# Designing a minibinder for a MaoC-like protein from Denitratisoma

The target is a MaoC-like domain-containing protein from Denitratisoma, and the binder is an 88-residue miniprotein.

Target sequence: MKYFEDIAVGQALTYPGRHEVTAAEIIRIAAEWDPQPFHLDEEAARLSIFGGLVASSVHLFAITSKLCHSDPEKWATVSALGMREIRSHAPARPGDRLEVRSICLDKRPSASRPGLGVVEFEVQLLNQKGEVLYAYVSAVLLRMRGQGD

Starting binder: SNLSYKELQARVDAAMEAGDYEAAFAVMKEMIRKGLHVRVTVPAEGDETNDEMYDRFKERMAALVAADDSGLFDSVEDLRKGLSHTFN

Modelled complex:
């Protein structure tokens, strides 16, 4: 169980899950959730500013969420508090191999809830070169050690 | 030094923006020695593509690692494991 005290500012958490992006997956997700030509049609994408098929932002968020759940250790999470500063830094393309990393940016005890603390993470979706494609800041409320369930 | 994670990260960002790879590398070493993750924004030089920016960044970091005598790195790969990057 990972508690508030187990998280260190500036240290990265790495996740074992990996995800390979395919053209078929890009098209399938876009057809339902974000039907832009450059996510659906390889010729239209080739003629676009992207120069080829690219994954939608909703697709990148879904992959990020999936890979965050690849952490084998449970977290003493009380509540998700929100997301901010969502950025699409670079596109994901067919053949990209993706992983997730989260970096603790800040932590503080909760002033209003004794025995709980707030932790903010930059959650990063990275390709095989270590380039960040998609990122956001996630805030969570965690239990401190020594608190009853 | 006694700088916080945010202050160290800000110094990396400023050095990279200035194209001062030696200053950036010095701060990155301190951060990695402390077990801190480094975020790197690589600014374009001229009309570089992202691939060209990556190759230049990698080449410059490899040269600094090769010249480094601190014993912290066996190769540029040890540096790269401690960082993630974006292009500007």
């Amino acid at each position: 169980m990972k508690y508030f005290e187990d998280i260190a500012v500036g240290q990265a958490l790495t996740y074992p899950g990996r995800h390979e992006v395919t053209a078929a997956e890009i098209i399938r997700i876009a057809a339902e959730w974000d039907p832009q030509p450059f996510h659906l049609d390889e010729e239209a994408a080739r003629l676009s500013i992207f120069g080829g098929l690219v994954a939608s932002s909703v697709h990148l968020f879904a992959i990020t969420s999936k890979l965050c759940h690849s952490d084998p250790e449970k977290w003493a999470t009380v509540s998700a508090l929100g997301m901010r500063e969502i950025r699409s830094h670079a596109p994901a393309r067919p053949g990209d191999r993706l992983e997730v990393r989260s970096i603790c940016l800040d932590k503080r005890p909760s002033a209003s809830r004794p025995g709980l603390g707030v932790v903010e993470f930059e959650v990063q979706l990275l390709n095989q070169k270590g380039e960040v494609l998609y990122a956001y800041v996630s805030a969570v409320l965690l239990r401190m050690r020594g608190q009853g369930d | 030094s006694n700088l916080s994670y945010k202050e160290l990260q800000a110094r990396v960002d400023a050095a990279m923006e200035a194209g001062d790879y030696e200053a950036a590398f010095a701060v990155m070493k301190e951060m990695i020695r402390k077990g801190l993750h480094v975020r790197v924004t690589v600014p374009a030089e001229g009309d570089e593509t992202n691939d060209e920016m990556y190759d230049r960044f990698k080449e410059r970091m490899a040269a600094l690692v090769a010249a480094d005598d601190s014993g912290l790195f066996d190769s540029v790969e040890d540096l790269r494991k401690g960082l993630s990057h974006t292009f500007n």

The site spans target strands carrying G10, A12, R101, I103, E122 and Q124, along with loop residues V9, H89 and K129 through V132. Every structure and binding outcome here is a prediction from computer models, with nothing measured.

## F87N

The first candidate puts a small amide in place of the binder's F87, which rests against target E131 from the second strand. For this binder, F87N is predicted to hinder binding severely. No reliable pose emerges, perhaps because asparagine cannot replace the ring's broad surface.

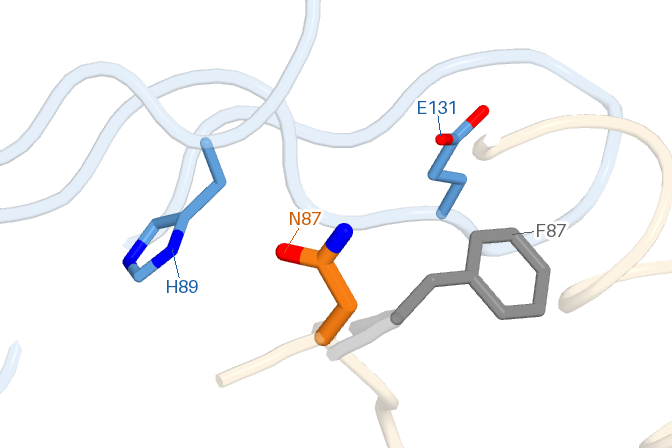
F87N near target H89 and E131, with the old side chain gray, the new one orange and target residues blue. Dashes in these pictures mark polar contacts in a single prediction; some don't hold up in repeat predictions, and the text doesn't count them.

## H37I

Binder loop residue H37 makes a backbone hydrogen bond with target G10 and lies against A12, R101 and I103. The predicted interaction suffers badly with H37I. The complex has no dependable model, and a branched, nonpolar side chain may fit this partly charged patch poorly.

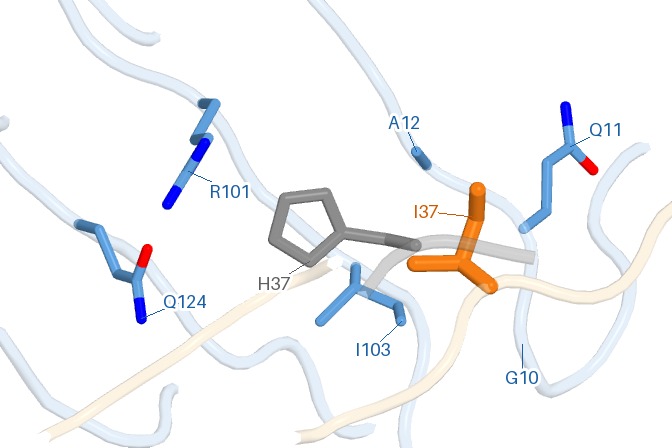
H37I with target G10, A12, R101 and I103.

## D51L

In the binder's third helix, D51 forms a salt bridge with target K129. D51L seems to diminish predicted affinity sharply. The binder finds no convincing placement, plausibly because leucine offers the lysine no opposite charge.

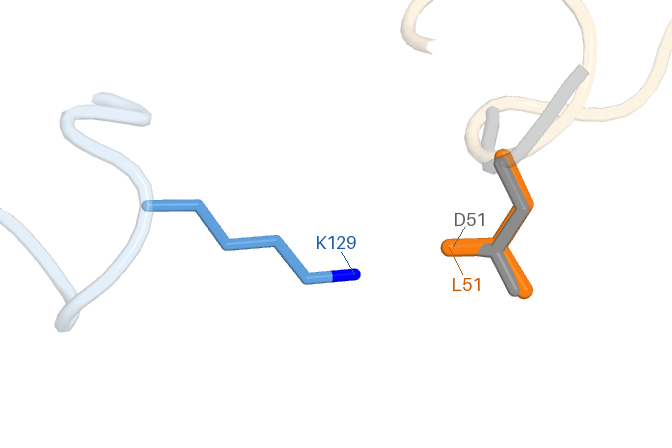
D51L laid onto the earlier design's pose, with target K129.

## H85Y

Binder H85, in the second strand, pairs its backbone with target G130 and V132. It also makes another hydrogen bond to G130's backbone and leans on G130 and E131. Introduced into this binder, H85Y is a predicted improvement and becomes the running best.

Tyrosine keeps the backbone pairing and G130 packing, but drops the extra hydrogen bond and E131 contact. Binder N50 gains a hydrogen bond to E131, while binder Y54 loses its packing on K129. The larger ring may cover glycine's exposed backbone well, though the benefit could also come from the surrounding adjustments.

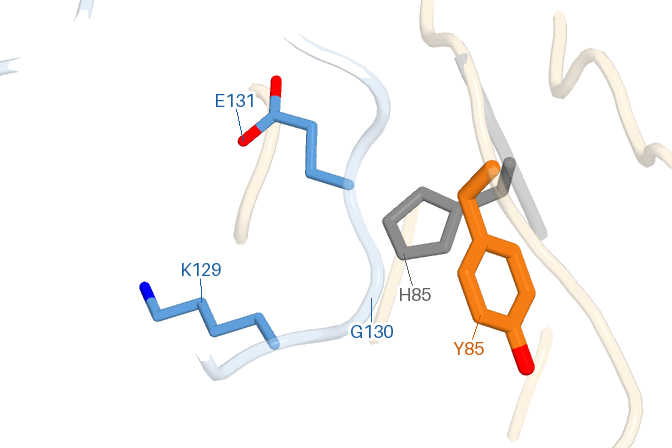
H85Y with target K129, G130 and E131.

## L36Q

Binder loop residue L36 sits against target G10. The computed consequence of L36Q is no real difference, so the running best stands. Glutamine keeps the contact, suggesting that it does not require a hydrophobic side chain.

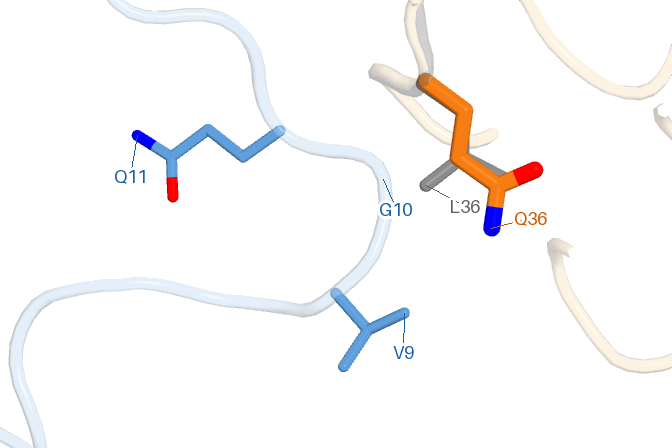
L36Q with target V9, G10 and Q11.

## Y85E

This mutation puts an acid at binder Y85, which covers target G130 and pairs with G130 and V132. Y85E is predicted to hinder binding greatly. Glutamate only grazes V132, and the backbone pairing disappears. Binder S84 gains a hydrogen bond to R101, but the binder's Y5, R39 and N50 lose contacts with I103, H89 and E131, respectively. The ring may be what keeps this strand seated.

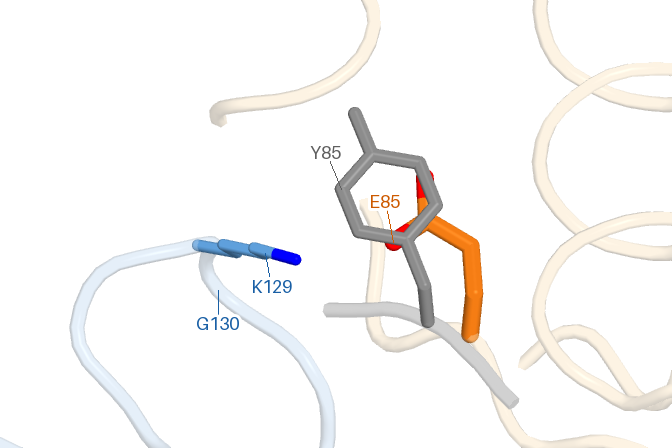
Y85E with target K129 and G130.

## H37F

Phenylalanine offers a different ring at binder H37, which bonds to target G10 and touches A12, R101 and I103. The modelled interaction suffers heavily.

F37 keeps all three packing partners but loses the G10 bond. Binder Y5 and R39 lose contacts with V9 and H89, while new ones form with R101, L126 and K129. Since isoleucine also fares poorly, histidine's polarity or exact shape probably matters.

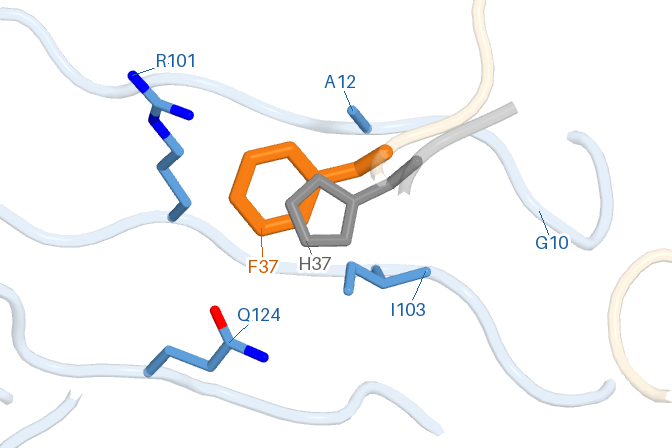
H37F with target G10, A12, R101 and I103.

## Y85R

Here a long, positive side chain replaces binder Y85 at its pairing with target G130 and V132. Y85R seems to diminish predicted affinity steeply. No trustworthy pose results. With both charges disfavored, the likely preference is for a flat ring, as histidine and tyrosine provide.

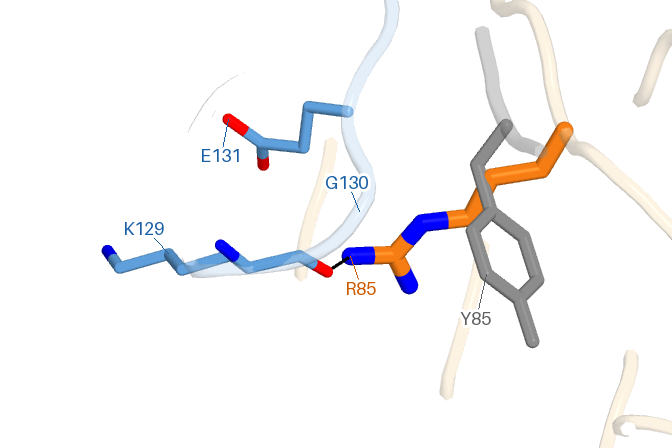
Y85R with target K129, G130 and E131.

## L83K

Binder L83, in the loop before the second strand, hydrogen-bonds to target R101 through its backbone. Introduced here, L83K is a major setback for predicted binding. The model cannot place the binder with confidence. Lysine may repel R101, or fail to support the loop as leucine does.

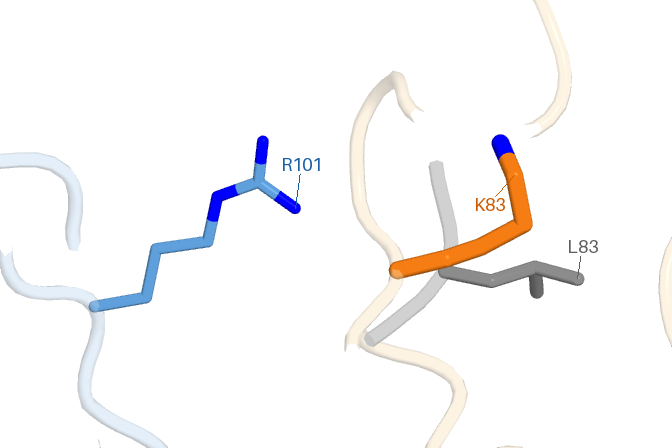
L83K with target R101.

## L36T

This candidate swaps binder L36, which touches target G10, for a shorter, branched residue. The predicted consequence of L36T is a loss.

Threonine only brushes G10, A12 and I103. Binder H37 loses its G10 backbone bond as binder G35 gains one with A12. Binder Y5 trades V9 for L105, and binder S84 reaches L126. The loop appears to shift without finding a firm hold at position 36.

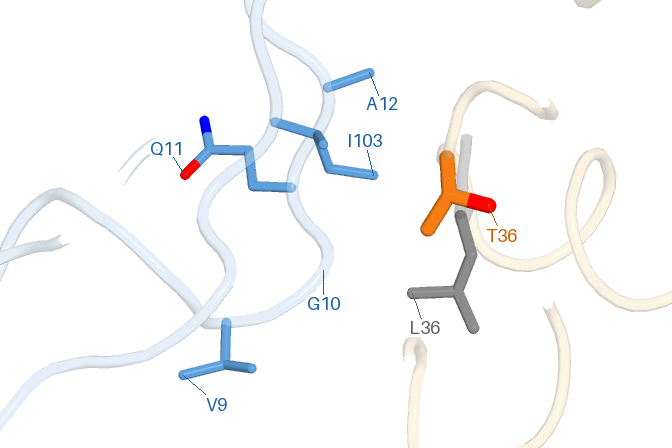
L36T with target G10, A12 and I103.

## L36S

Serine is a smaller replacement still for binder L36 against target G10. For this binder, L36S is predicted to be binding-neutral and is not kept.

As with threonine, the backbone bond moves from H37–G10 to G35–A12, and Y5 trades V9 for L105. Binder H37 also picks up S102. Serine, however, makes its own hydrogen bond to G10's backbone, which may compensate. Losing the H37 bond is evidently not decisive by itself.

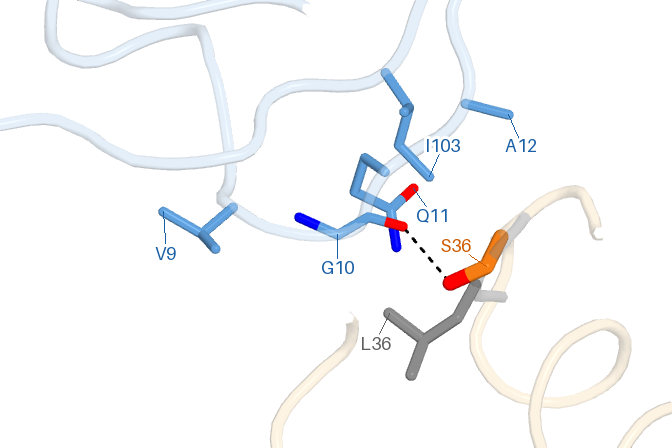
L36S with target G10, A12 and I103.

## L36M

Methionine brings a flexible, nonpolar chain to binder L36's contact with target G10. The computed interaction is essentially unaffected, and leucine stays. M36 still meets G10, although binder R39 loses its hydrogen bond to H89. Like glutamine, methionine is probably long enough to stand in for leucine.

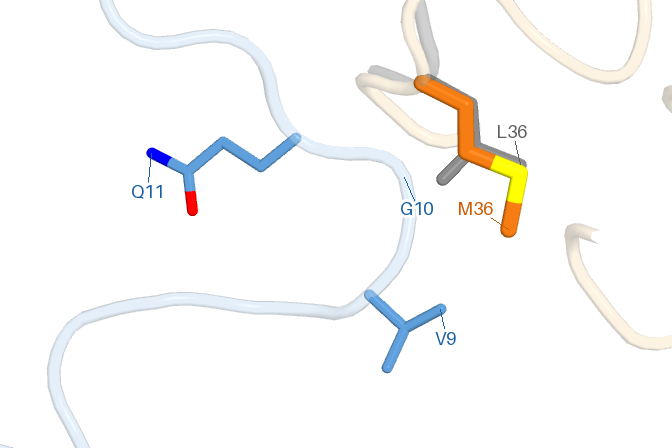
L36M with target V9, G10 and Q11.

## G35I

Binder loop residue G35 lies just within reach of target G10 and Q11. G35I seems to diminish predicted affinity drastically. No credible complex forms in the model. The loop may need a backbone shape that glycine adopts easily and isoleucine resists.

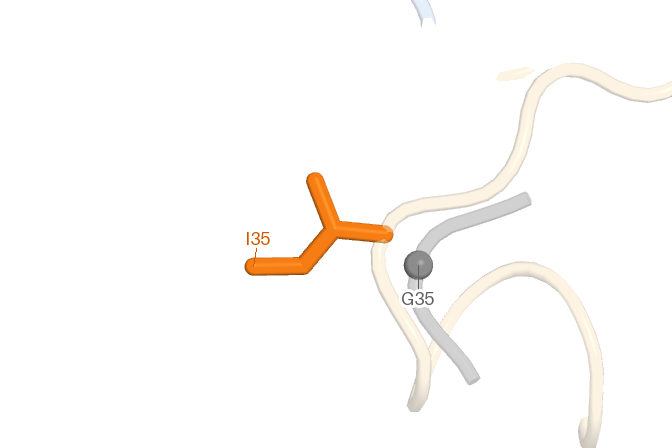
G35I, with no target residue close enough to be drawn.

## L83Q

This mutation puts an uncharged, polar residue at binder L83, whose backbone bonds to target R101. L83Q is a setback for predicted binding. The bond survives, so contacts do not explain the drop. Charge cannot be the whole story at this position, and leucine may help hold the loop in shape.

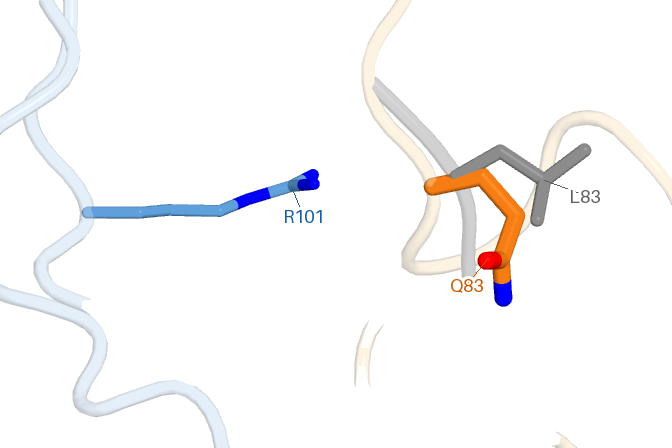
L83Q with target R101.

## S84Y

Binder S84 hydrogen-bonds to target Q124 from the second strand. The computed consequence of S84Y is a large loss. The pose becomes uncertain, likely because tyrosine is too bulky for a spot where serine already reaches its partner.

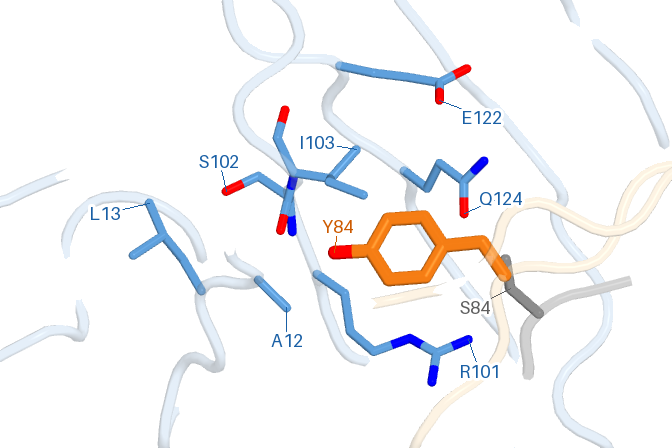
S84Y with target R101, I103, E122 and Q124.

## D51Y

An aromatic ring replaces binder D51, the salt-bridge partner of target K129. D51Y is predicted to hinder binding severely. As with leucine, no reliable pose appears, which points to the negative charge as the useful feature.

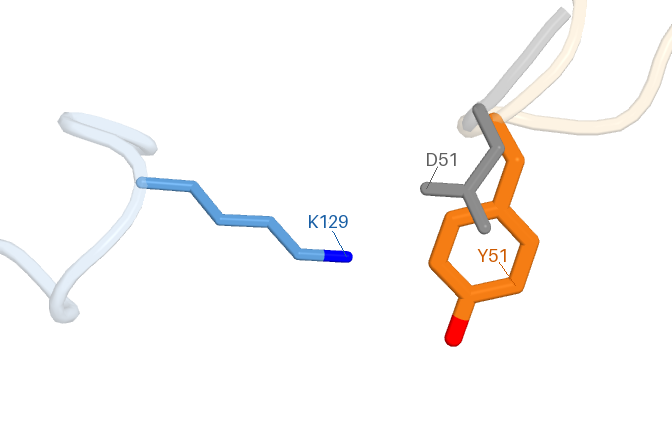
D51Y laid onto the earlier design's pose, with target K129.

## L72D

Binder loop residue L72 has no consistent contact with the target. The predicted interaction suffers with L72D. Aspartate makes no steady contact either, though binder Y54, K81 and S84 gain contacts with K129, R101 and L126, respectively. Those gains do not account for the decline, which may reflect disturbed packing within the binder.

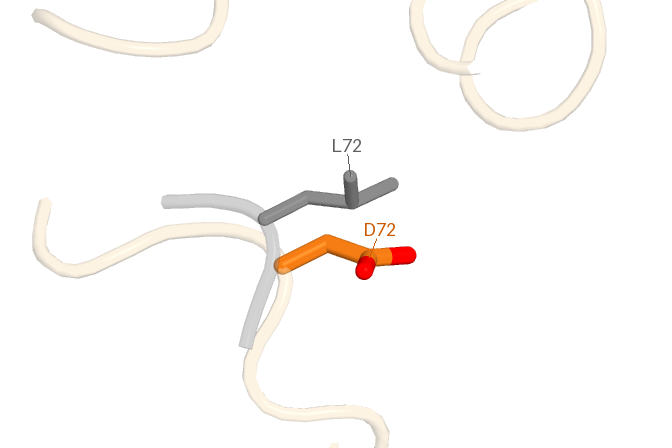
L72D with the old binder laid onto the new pose and no target residue close enough to be drawn.

## K58L

Binder K58, in the third helix, also lacks a steady target contact. K58L seems to enhance predicted affinity and joins H85Y in the running best.

Leucine stays clear of the target, but binder Y54, one turn away, settles against K129 again. L58 may steady the helix or support Y54. That contact also returns with L72D, so it cannot be the whole explanation.

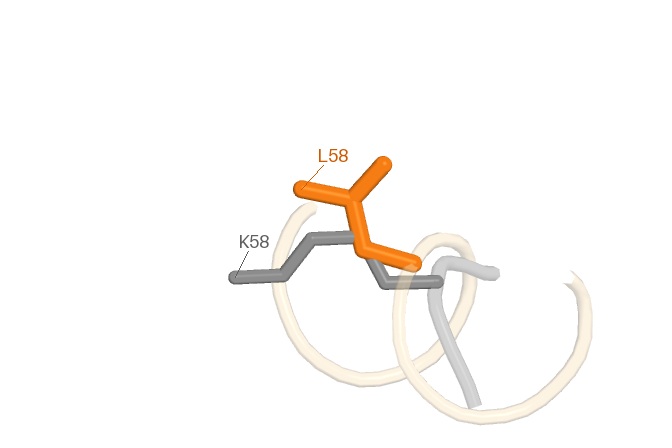
K58L, with no target residue close enough to be drawn.

## R80K

Binder R80, in the fourth helix, has only a glancing contact with target K129. Introduced into this binder, R80K is a predicted setback and is left out. Lysine keeps the charge but makes no steady target contact. So faint an interaction explains little, and arginine may matter more within the binder.

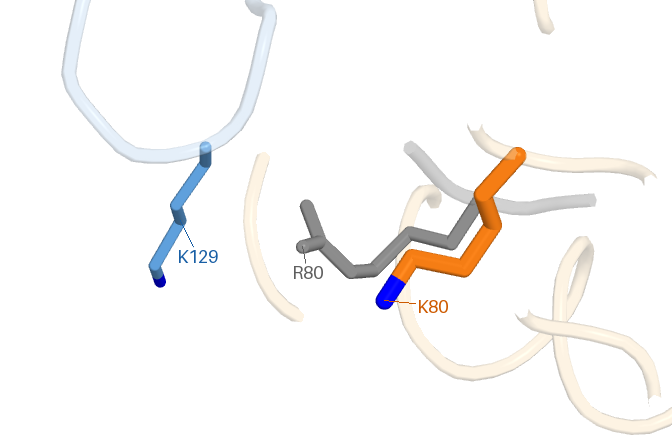
R80K with target K129.

## The design with H85Y/K58L

The best design overall carries H85Y/K58L. Its predicted binding is far better than the starting binder's, and its interface is modelled with confidence.

Final binder: SNLSYKELQARVDAAMEAGDYEAAFAVMKEMIRKGLHVRVTVPAEGDETNDEMYDRFLERMAALVAADDSGLFDSVEDLRKGLSYTFN

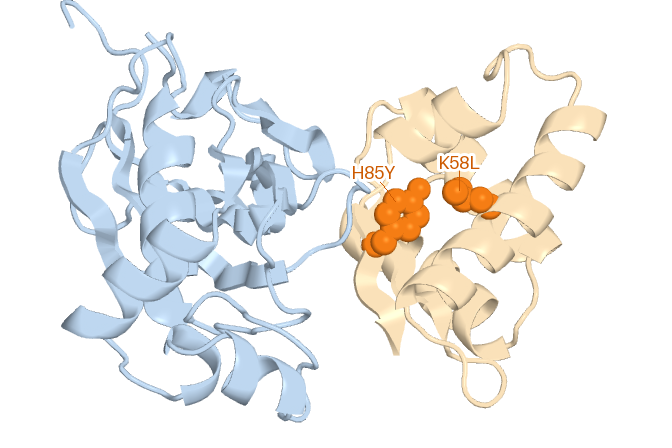
The final complex, with the target pale blue, the binder pale orange and the side chains changed by H85Y/K58L as orange spheres.

## What this target wants

The predictions favor a binder strand paired with target G130 and V132. Along it, they prefer a small serine at 84 for Q124, a ring at 85 over G130 (tyrosine is the best tried), and phenylalanine at 87 against E131. Beside that strand, they favor aspartate at binder position 51 facing K129.

Near target G10, the models prefer binder G35 and H37, while position 36 accepts leucine, methionine, glutamine or serine, but does less well with threonine. Binder Y5, R39, N50, Y54 and T86 also make contacts, though none is mutated here.

Around the interface, the predictions favor leucine at binder positions 58, 72 and 83, and arginine at 80. They weigh most heavily against a charge at 85, bulk at 35 or 84, lysine at 83, asparagine at 87, and hydrophobic replacements for H37 or D51.